The target is an OB-fold domain-containing protein from Pseudomonadota.

Target sequence: MTDELISKAPPDELFELATDAWTEPYWNAAREHRLVMPRCTDCGKAREIGAPFCHHCQSQGIEWVQASGKAKIYSYTVVRFALIEAMKECVPYVPAVIQLDDFQDNKLISNVVGVALSDITIGSSVELIWHDRADGVSLPRFTLSKNKKD

Starting nanobody, numbered sequentially along the chain: QVQLQESGGGLVQAGGSLKLSCTASGLTFNIYSMGWFRQIARKKREFVASIIIALDETNYLDSVKGRFIISRDDAKNTLYLQMNSLKPEDTAVYYCAALRRLKPLKNPEDADYWGQGTQVTVSS

Here is the predicted structure of the unmutated complex.
């Protein structure tokens, strides 16, 4: 009787976004509805968002490359119960590890939104949709693509 | 071909009720933010109510809060506006709008799609 539940997202106002020089470009691009991923300018390997040095070559050189927003669900869980008061109206929600189609070395932690829980499976094709908060922060969320398994 | 079609408008006496419908085709309803706007003669379109479908998050114009209720039927791809305790100042053409983004649809310039509108006339 609850198999028609539609996935939601965590509430917007749990915390204030704080950025620094290493995270700011990601969030600035997000405000323009661009999902960007960091690459080392010296060795070309993937960087971790927020890390001041490349894990591979210790360079501080970083470039931000736009992702298409096409992805697959790598893993997920369903949160059906609110453990804190602020979450009561946000269940069910679906935290997910998202594998970007065009950035094999990067996975993104996000939420699958607007989807019946019964339709969510590992390997499903998802696409980016922007969640714009009232405070001006834009969050990348993901929803099922129109053509399943693409 | 996204299409939004409003219905349910008409003439009603002050204090009465109407329920507007907006049937959507050509879109995946659950990922849209939907809204109702109204236009009174010689004025700009005014926000009335919105819902972010996937988040079940509603917003209302202060003057209609408590009198108007936005809702939807996902199976029918239909948005509703239940309008109670109608006043002559609620007289307007009511429009349905859609935005493919999880953001309260309060600014008419944000909308991706519009319906044709339905007239609501509240007589004193």

Every structure here, and every gain, loss or tie, is a computational estimate rather than a measurement.

Problem: How does the nanobody fare with a mutation of isoleucine 31 to leucine, in CDR1?

Solution: It underperforms the starting design in silico. Ile31 packs against the target's Thr143, and leucine keeps that contact while also reaching Ile129. The contacts do not explain the decline, and the isoleucine stays.

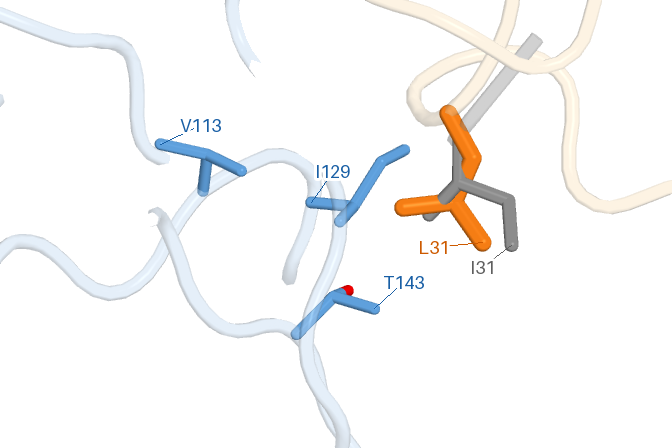
Isoleucine 31 to leucine near the target's Val113, Ile129 and Thr143, with the old side chain gray, the new one orange and target residues blue. Dashes in these pictures mark polar contacts in a single prediction; the description keeps to bonds found in a majority of the models.

Problem: What happens in CDR3 on changing leucine 102 to tyrosine?

Solution: The variant underperforms by a wide margin in silico. Leu102 rests against the target's Ile129 and His131, and its backbone hydrogen-bonds to the backbone of Trp130 and Asp132. With tyrosine, no reliable binding arrangement is predicted. Its polar hydroxyl may be hard to accommodate in this partly hydrophobic spot.

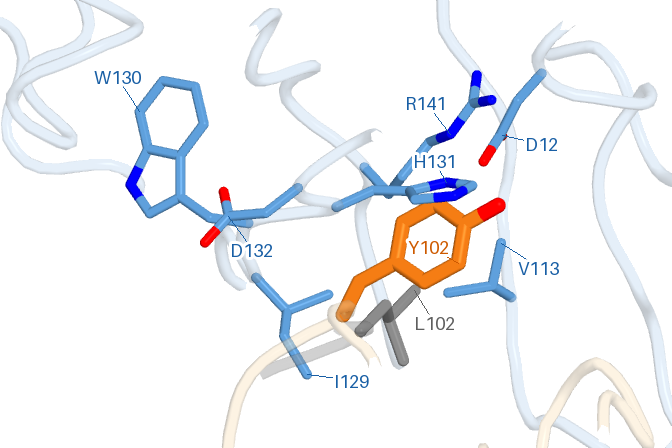
Leucine 102 to tyrosine, overlaid on the earlier pose near the target's Ile129, Trp130, His131 and Asp132.

Problem: What comes of pairing alanine 54 to glycine, in CDR2, with lysine 103 to isoleucine, in CDR3?

Solution: In silico, the pair severely underperforms the starting design. Ala54 only grazes the target's Ser7, Lys8 and Gly114, while Lys103 lies against Asp132. The variant cannot be placed with confidence. Glycine may loosen its loop, and isoleucine removes a positive charge beside an acidic residue, but either could be responsible.

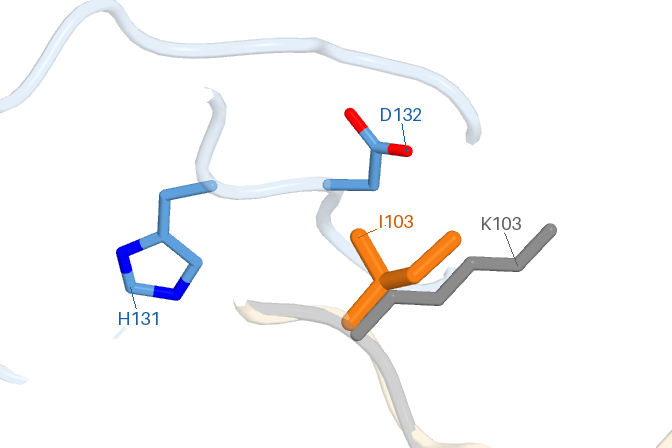
Lysine 103 to isoleucine, overlaid on the earlier pose beside the target's His131 and Asp132.

Problem: How does alanine 54 to glycine do alongside asparagine 30 to aspartate, in CDR1?

Solution: This variant greatly underperforms in silico, with no dependable pose. Asn30 packs against the target's Gly114, and aspartate brings a negative charge while removing a side-chain hydrogen-bond donor. Gly54 is common to this variant and the previous one, which makes it a suspect, though it is never tested alone.

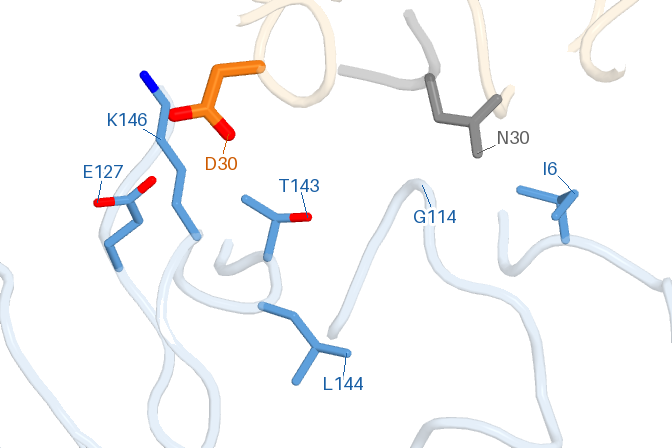
Asparagine 30 to aspartate, overlaid on the earlier pose near the target's Ile6, Gly114 and Glu127.

Problem: What is the effect of isoleucine 31 to tryptophan together with alanine 54 to tyrosine?

Solution: The combination underperforms heavily in silico. Large rings replace Ile31, which sits against the target's Thr143, and the small Ala54, near Ser7 and Lys8. The model finds no convincing placement. Crowding is plausible, but cannot be pinned on either position.

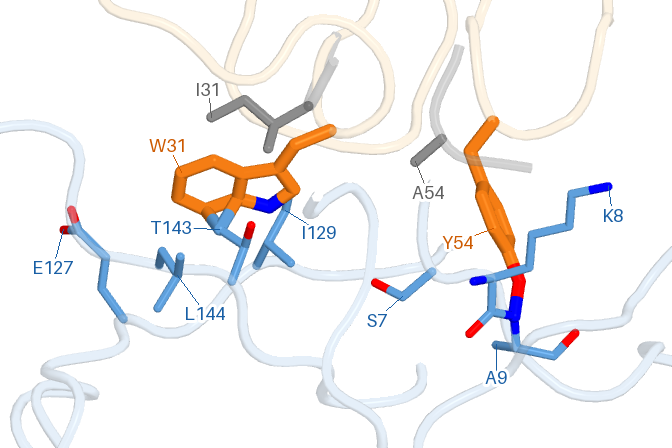
Isoleucine 31 to tryptophan and alanine 54 to tyrosine, with the target's Ser7, Lys8, Ala9, Ile129 and Thr143.

Problem: Where does leucine 102 to asparagine leave the design?

Solution: Far behind, as it sharply underperforms in silico and yields no trustworthy pose. Asparagine is close to leucine in size but polar, so it probably substitutes poorly for the nonpolar surface that meets the target's Ile129 and His131.

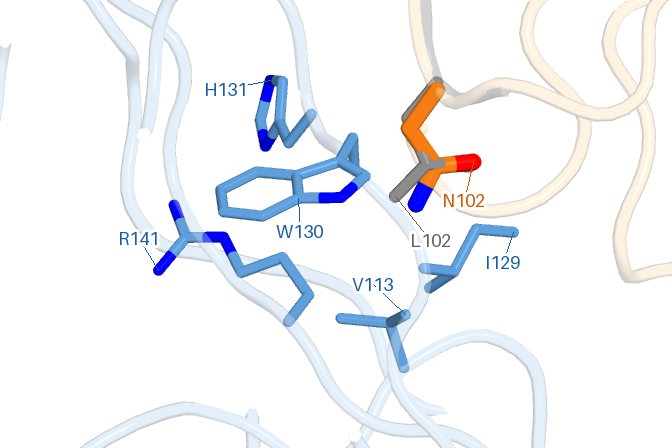
Leucine 102 to asparagine, overlaid on the earlier pose near the target's Val113, Ile129 and His131.

Problem: How do the adjacent CDR3 mutations arginine 101 to tyrosine and leucine 102 to histidine fare?

Solution: Together they underperform drastically in silico. Arg101 packs against the target's His33, Trp130 and Asp132 and forms a salt bridge with that aspartate. Tyrosine cannot supply the charge, and histidine makes position 102 more polar. Either could explain why the variant has no well-defined pose.

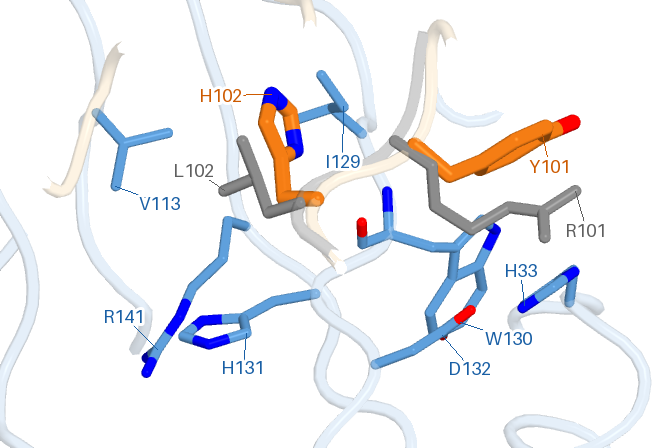
Arginine 101 to tyrosine and leucine 102 to histidine, overlaid on the earlier pose near the target's His33, Trp130, His131 and Asp132.

Problem: What follows from alanine 54 to valine plus leucine 102 to valine?

Solution: The variant greatly underperforms the starting design in silico, and its placement is uncertain. Valine adds bulk where Ala54 skims the target, and at position 102 it shortens the reach toward the target's Ile129 and His131. Both sites stay hydrophobic, which suggests that shape matters too.

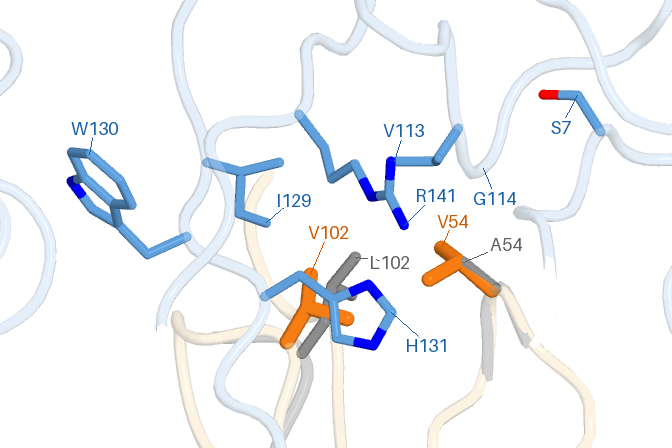
Alanine 54 to valine and leucine 102 to valine, overlaid on the earlier pose near the target's Ser7, Gly114, Ile129 and His131.

Problem: What results from glutamate 57 to serine, in CDR2, with lysine 106 to arginine, in CDR3?

Solution: The variant roughly matches the starting design in silico. Glu57 sits near the target's similarly charged Asp12, and serine removes that pairing without forming a lasting contact. Neither lysine nor arginine at 106 engages the target consistently. The apparent repulsion may cost little, and neither mutation is kept.

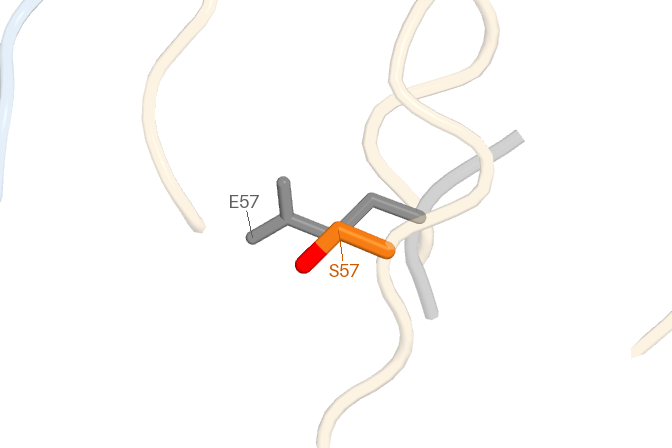
Glutamate 57 to serine, with no target residue near enough to be drawn.

Problem: How does asparagine 30 to arginine perform with leucine 55 to glutamine, in CDR2?

Solution: This pair outperforms the starting design in silico. Where Asn30 simply rested on the target's Gly114, arginine hydrogen-bonds to its backbone. Leu55 lay against the target's Ala9 and His131. Gln55 instead packs against Lys8 and Ala9, hydrogen-bonding to Lys8 through its own backbone and also to the backbone of Ala9.

Elsewhere, the nanobody's Arg100 gains a hydrogen bond to the backbone of the target's Leu128, while Arg101 loses its packing on Asp132 but keeps the salt bridge. Polar side chains probably suit the exposed backbone of these target loops, although the credit cannot be divided. Both mutations are carried forward in the best design so far.

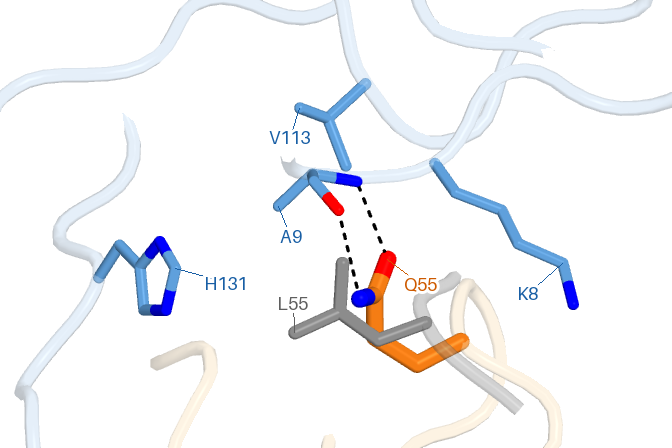
Leucine 55 to glutamine beside the target's Lys8, Ala9, Val113 and His131.

Problem: On this new background, what do leucine 102 to isoleucine and lysine 103 to leucine do?

Solution: They severely underperform the best design so far in silico, leaving no credible pose. Leu102 now packs against the target's Val113 and His131, and isoleucine, branching closer to the backbone, may fit differently. Leucine at 103 also removes the positive charge next to the target's Asp132, so the cause is unresolved.

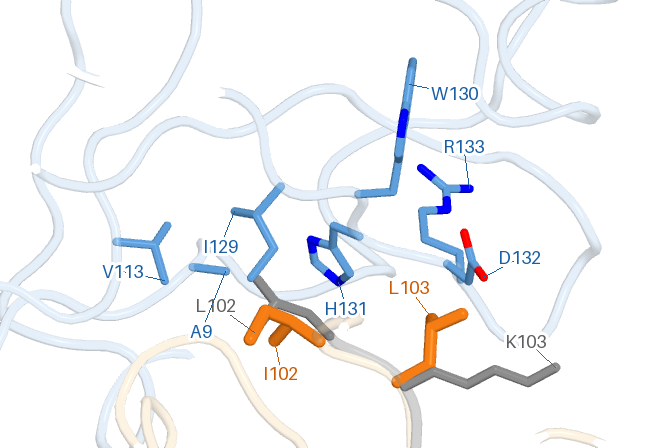
Leucine 102 to isoleucine and lysine 103 to leucine, overlaid on the earlier pose near the target's Val113, His131 and Asp132.

Problem: What about leucine 102 to phenylalanine?

Solution: In silico, it outperforms the best design so far. The ring keeps leucine's contacts with the target's Val113 and His131, adds Ala9 and Ile129, and preserves the backbone hydrogen bonds to Trp130 and Asp132. The nanobody's Ile31 also gains packing against Gly114.

A broad nonpolar ring seems to fill this site more completely. The contrast with tyrosine points to the hydroxyl as a liability, though that variant lacked Arg30 and Gln55. Phe102 is carried forward.

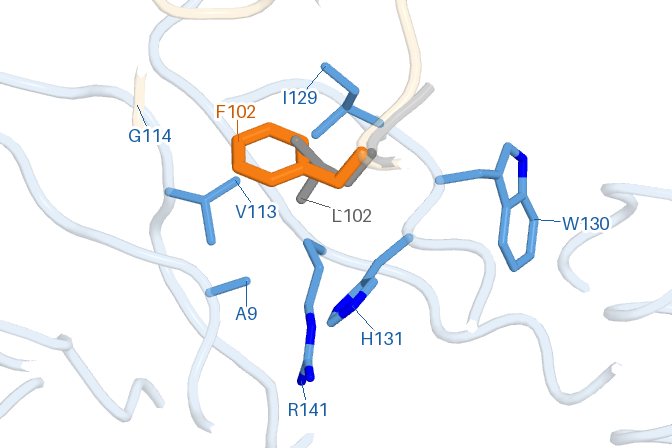
Leucine 102 to phenylalanine among the target's Ala9, Val113, Ile129 and His131.

Problem: How does the design respond to arginine 30 to glutamine with phenylalanine 102 to glutamate?

Solution: It underperforms dramatically in silico and can no longer be positioned reliably. Arg30 packs against the target's Ile6 and Gly114 and hydrogen-bonds to the glycine's backbone, while glutamine is shorter and uncharged. Glutamate would put a charge among the target's Ala9, Val113 and Ile129, a likely penalty that is not isolated here.

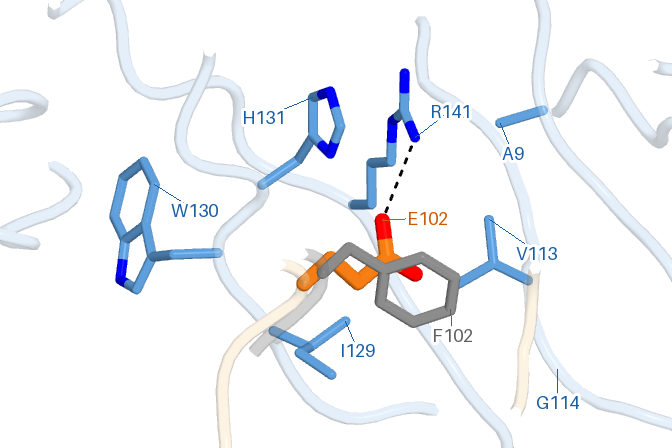
Phenylalanine 102 to glutamate near the target's Ala9, Val113, Ile129 and His131.

Problem: What happens with arginine 30 to glycine and phenylalanine 102 to glycine?

Solution: The variant underperforms the best design so far by a large margin in silico. Gly30 hardly reaches the target's Gly114. Gly102 keeps the backbone bonds to Trp130 and Asp132 and adds one to His131, but the ring's packing is gone.

The nanobody shifts, bringing Ile31 against the target's Val113 and giving Ala54 and Gln55 hydrogen bonds to the backbone of Ala9 and Pro10, respectively. Gln55 loses its Lys8 packing and Ala9 bond, and Arg100 its Leu128 bond. The new contacts apparently cannot make up for the missing side chains.

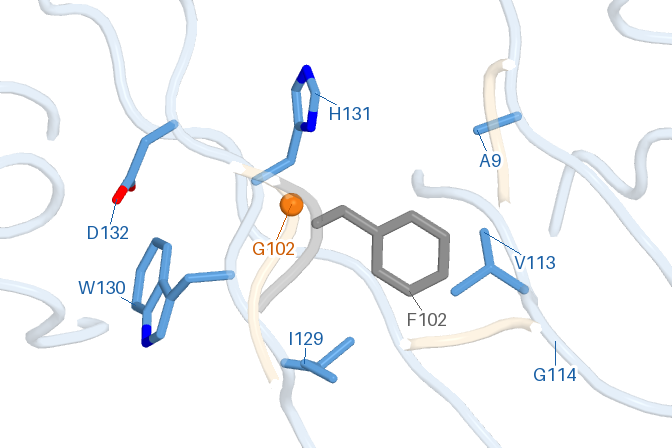
Phenylalanine 102 to glycine near the target's Val113, Trp130, His131 and Asp132.

Problem: How does arginine 30 to asparagine fare with phenylalanine 102 to leucine?

Solution: Restoring these starting residues underperforms the best design so far in silico. Asn30 makes the same contacts as arginine, and Leu102 keeps the backbone bonds but packs only against the target's His131.

The nanobody's Ala54 gains a hydrogen bond to the target's Ala9, and Gln55 trades its Lys8 packing and Ala9 bond for bonds to Pro10 and His131. Ile31 loses its contact with Gly114. Reduced packing at 102 is the likelier cause, given the earlier gain from phenylalanine alone.

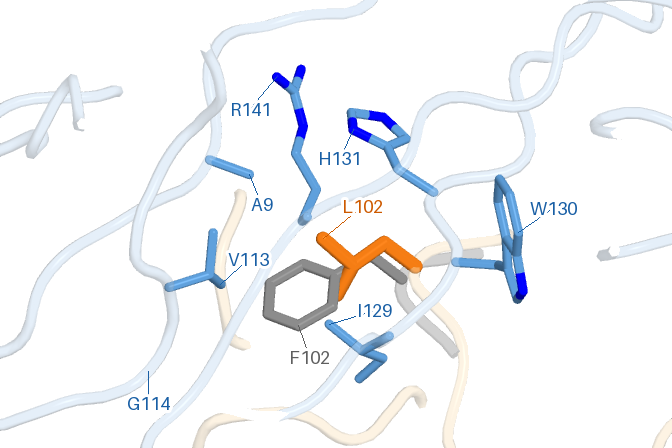
Phenylalanine 102 to leucine near the target's Ala9, Val113, Ile129 and His131.

The overall best design carries asparagine 30 to arginine, leucine 55 to glutamine and leucine 102 to phenylalanine. It outperforms the start in silico, and its interface is predicted with confidence.

Final sequence: QVQLQESGGGLVQAGGSLKLSCTASGLTFRIYSMGWFRQIARKKREFVASIIIAQDETNYLDSVKGRFIISRDDAKNTLYLQMNSLKPEDTAVYYCAALRRFKPLKNPEDADYWGQGTQVTVSS

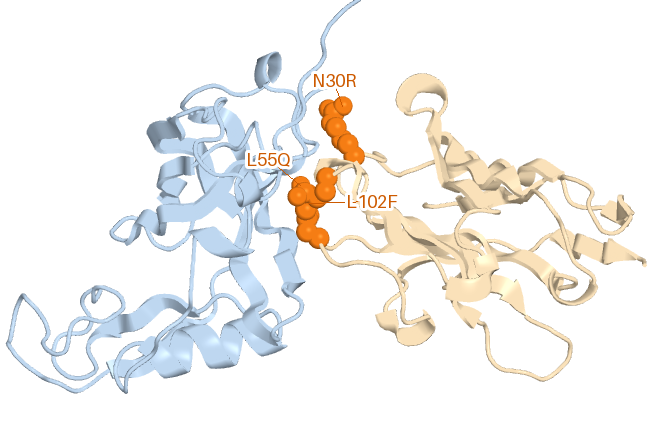
The whole final complex, with the target pale blue, the nanobody pale orange and side chains that differ from the start as orange spheres.

The predictions favor a CDR3 whose backbone pairs with the target's strand at Trp130 and Asp132, with phenylalanine at 102 covering Ala9, Val113, Ile129 and His131. Positive side chains flank this ring: Arg100 forms a salt bridge with the target's Glu127, Arg101 forms one with Asp132, and Lys103 rests against that same aspartate.

In the other loops, the models favor isoleucine over leucine at 31, against the target's Gly114, Ile129 and Thr143. They also favor hydrogen-bonding side chains at 30 and 55, with arginine and glutamine reaching the target backbone at Gly114 and Ala9.

The predictions argue most clearly against tyrosine or asparagine at 102. Smaller or charged residues there, replacing Ala54, and removing the charge at 101 or 103 also look risky, although the evidence, apart from the comparison of leucine with phenylalanine, comes from combined mutations.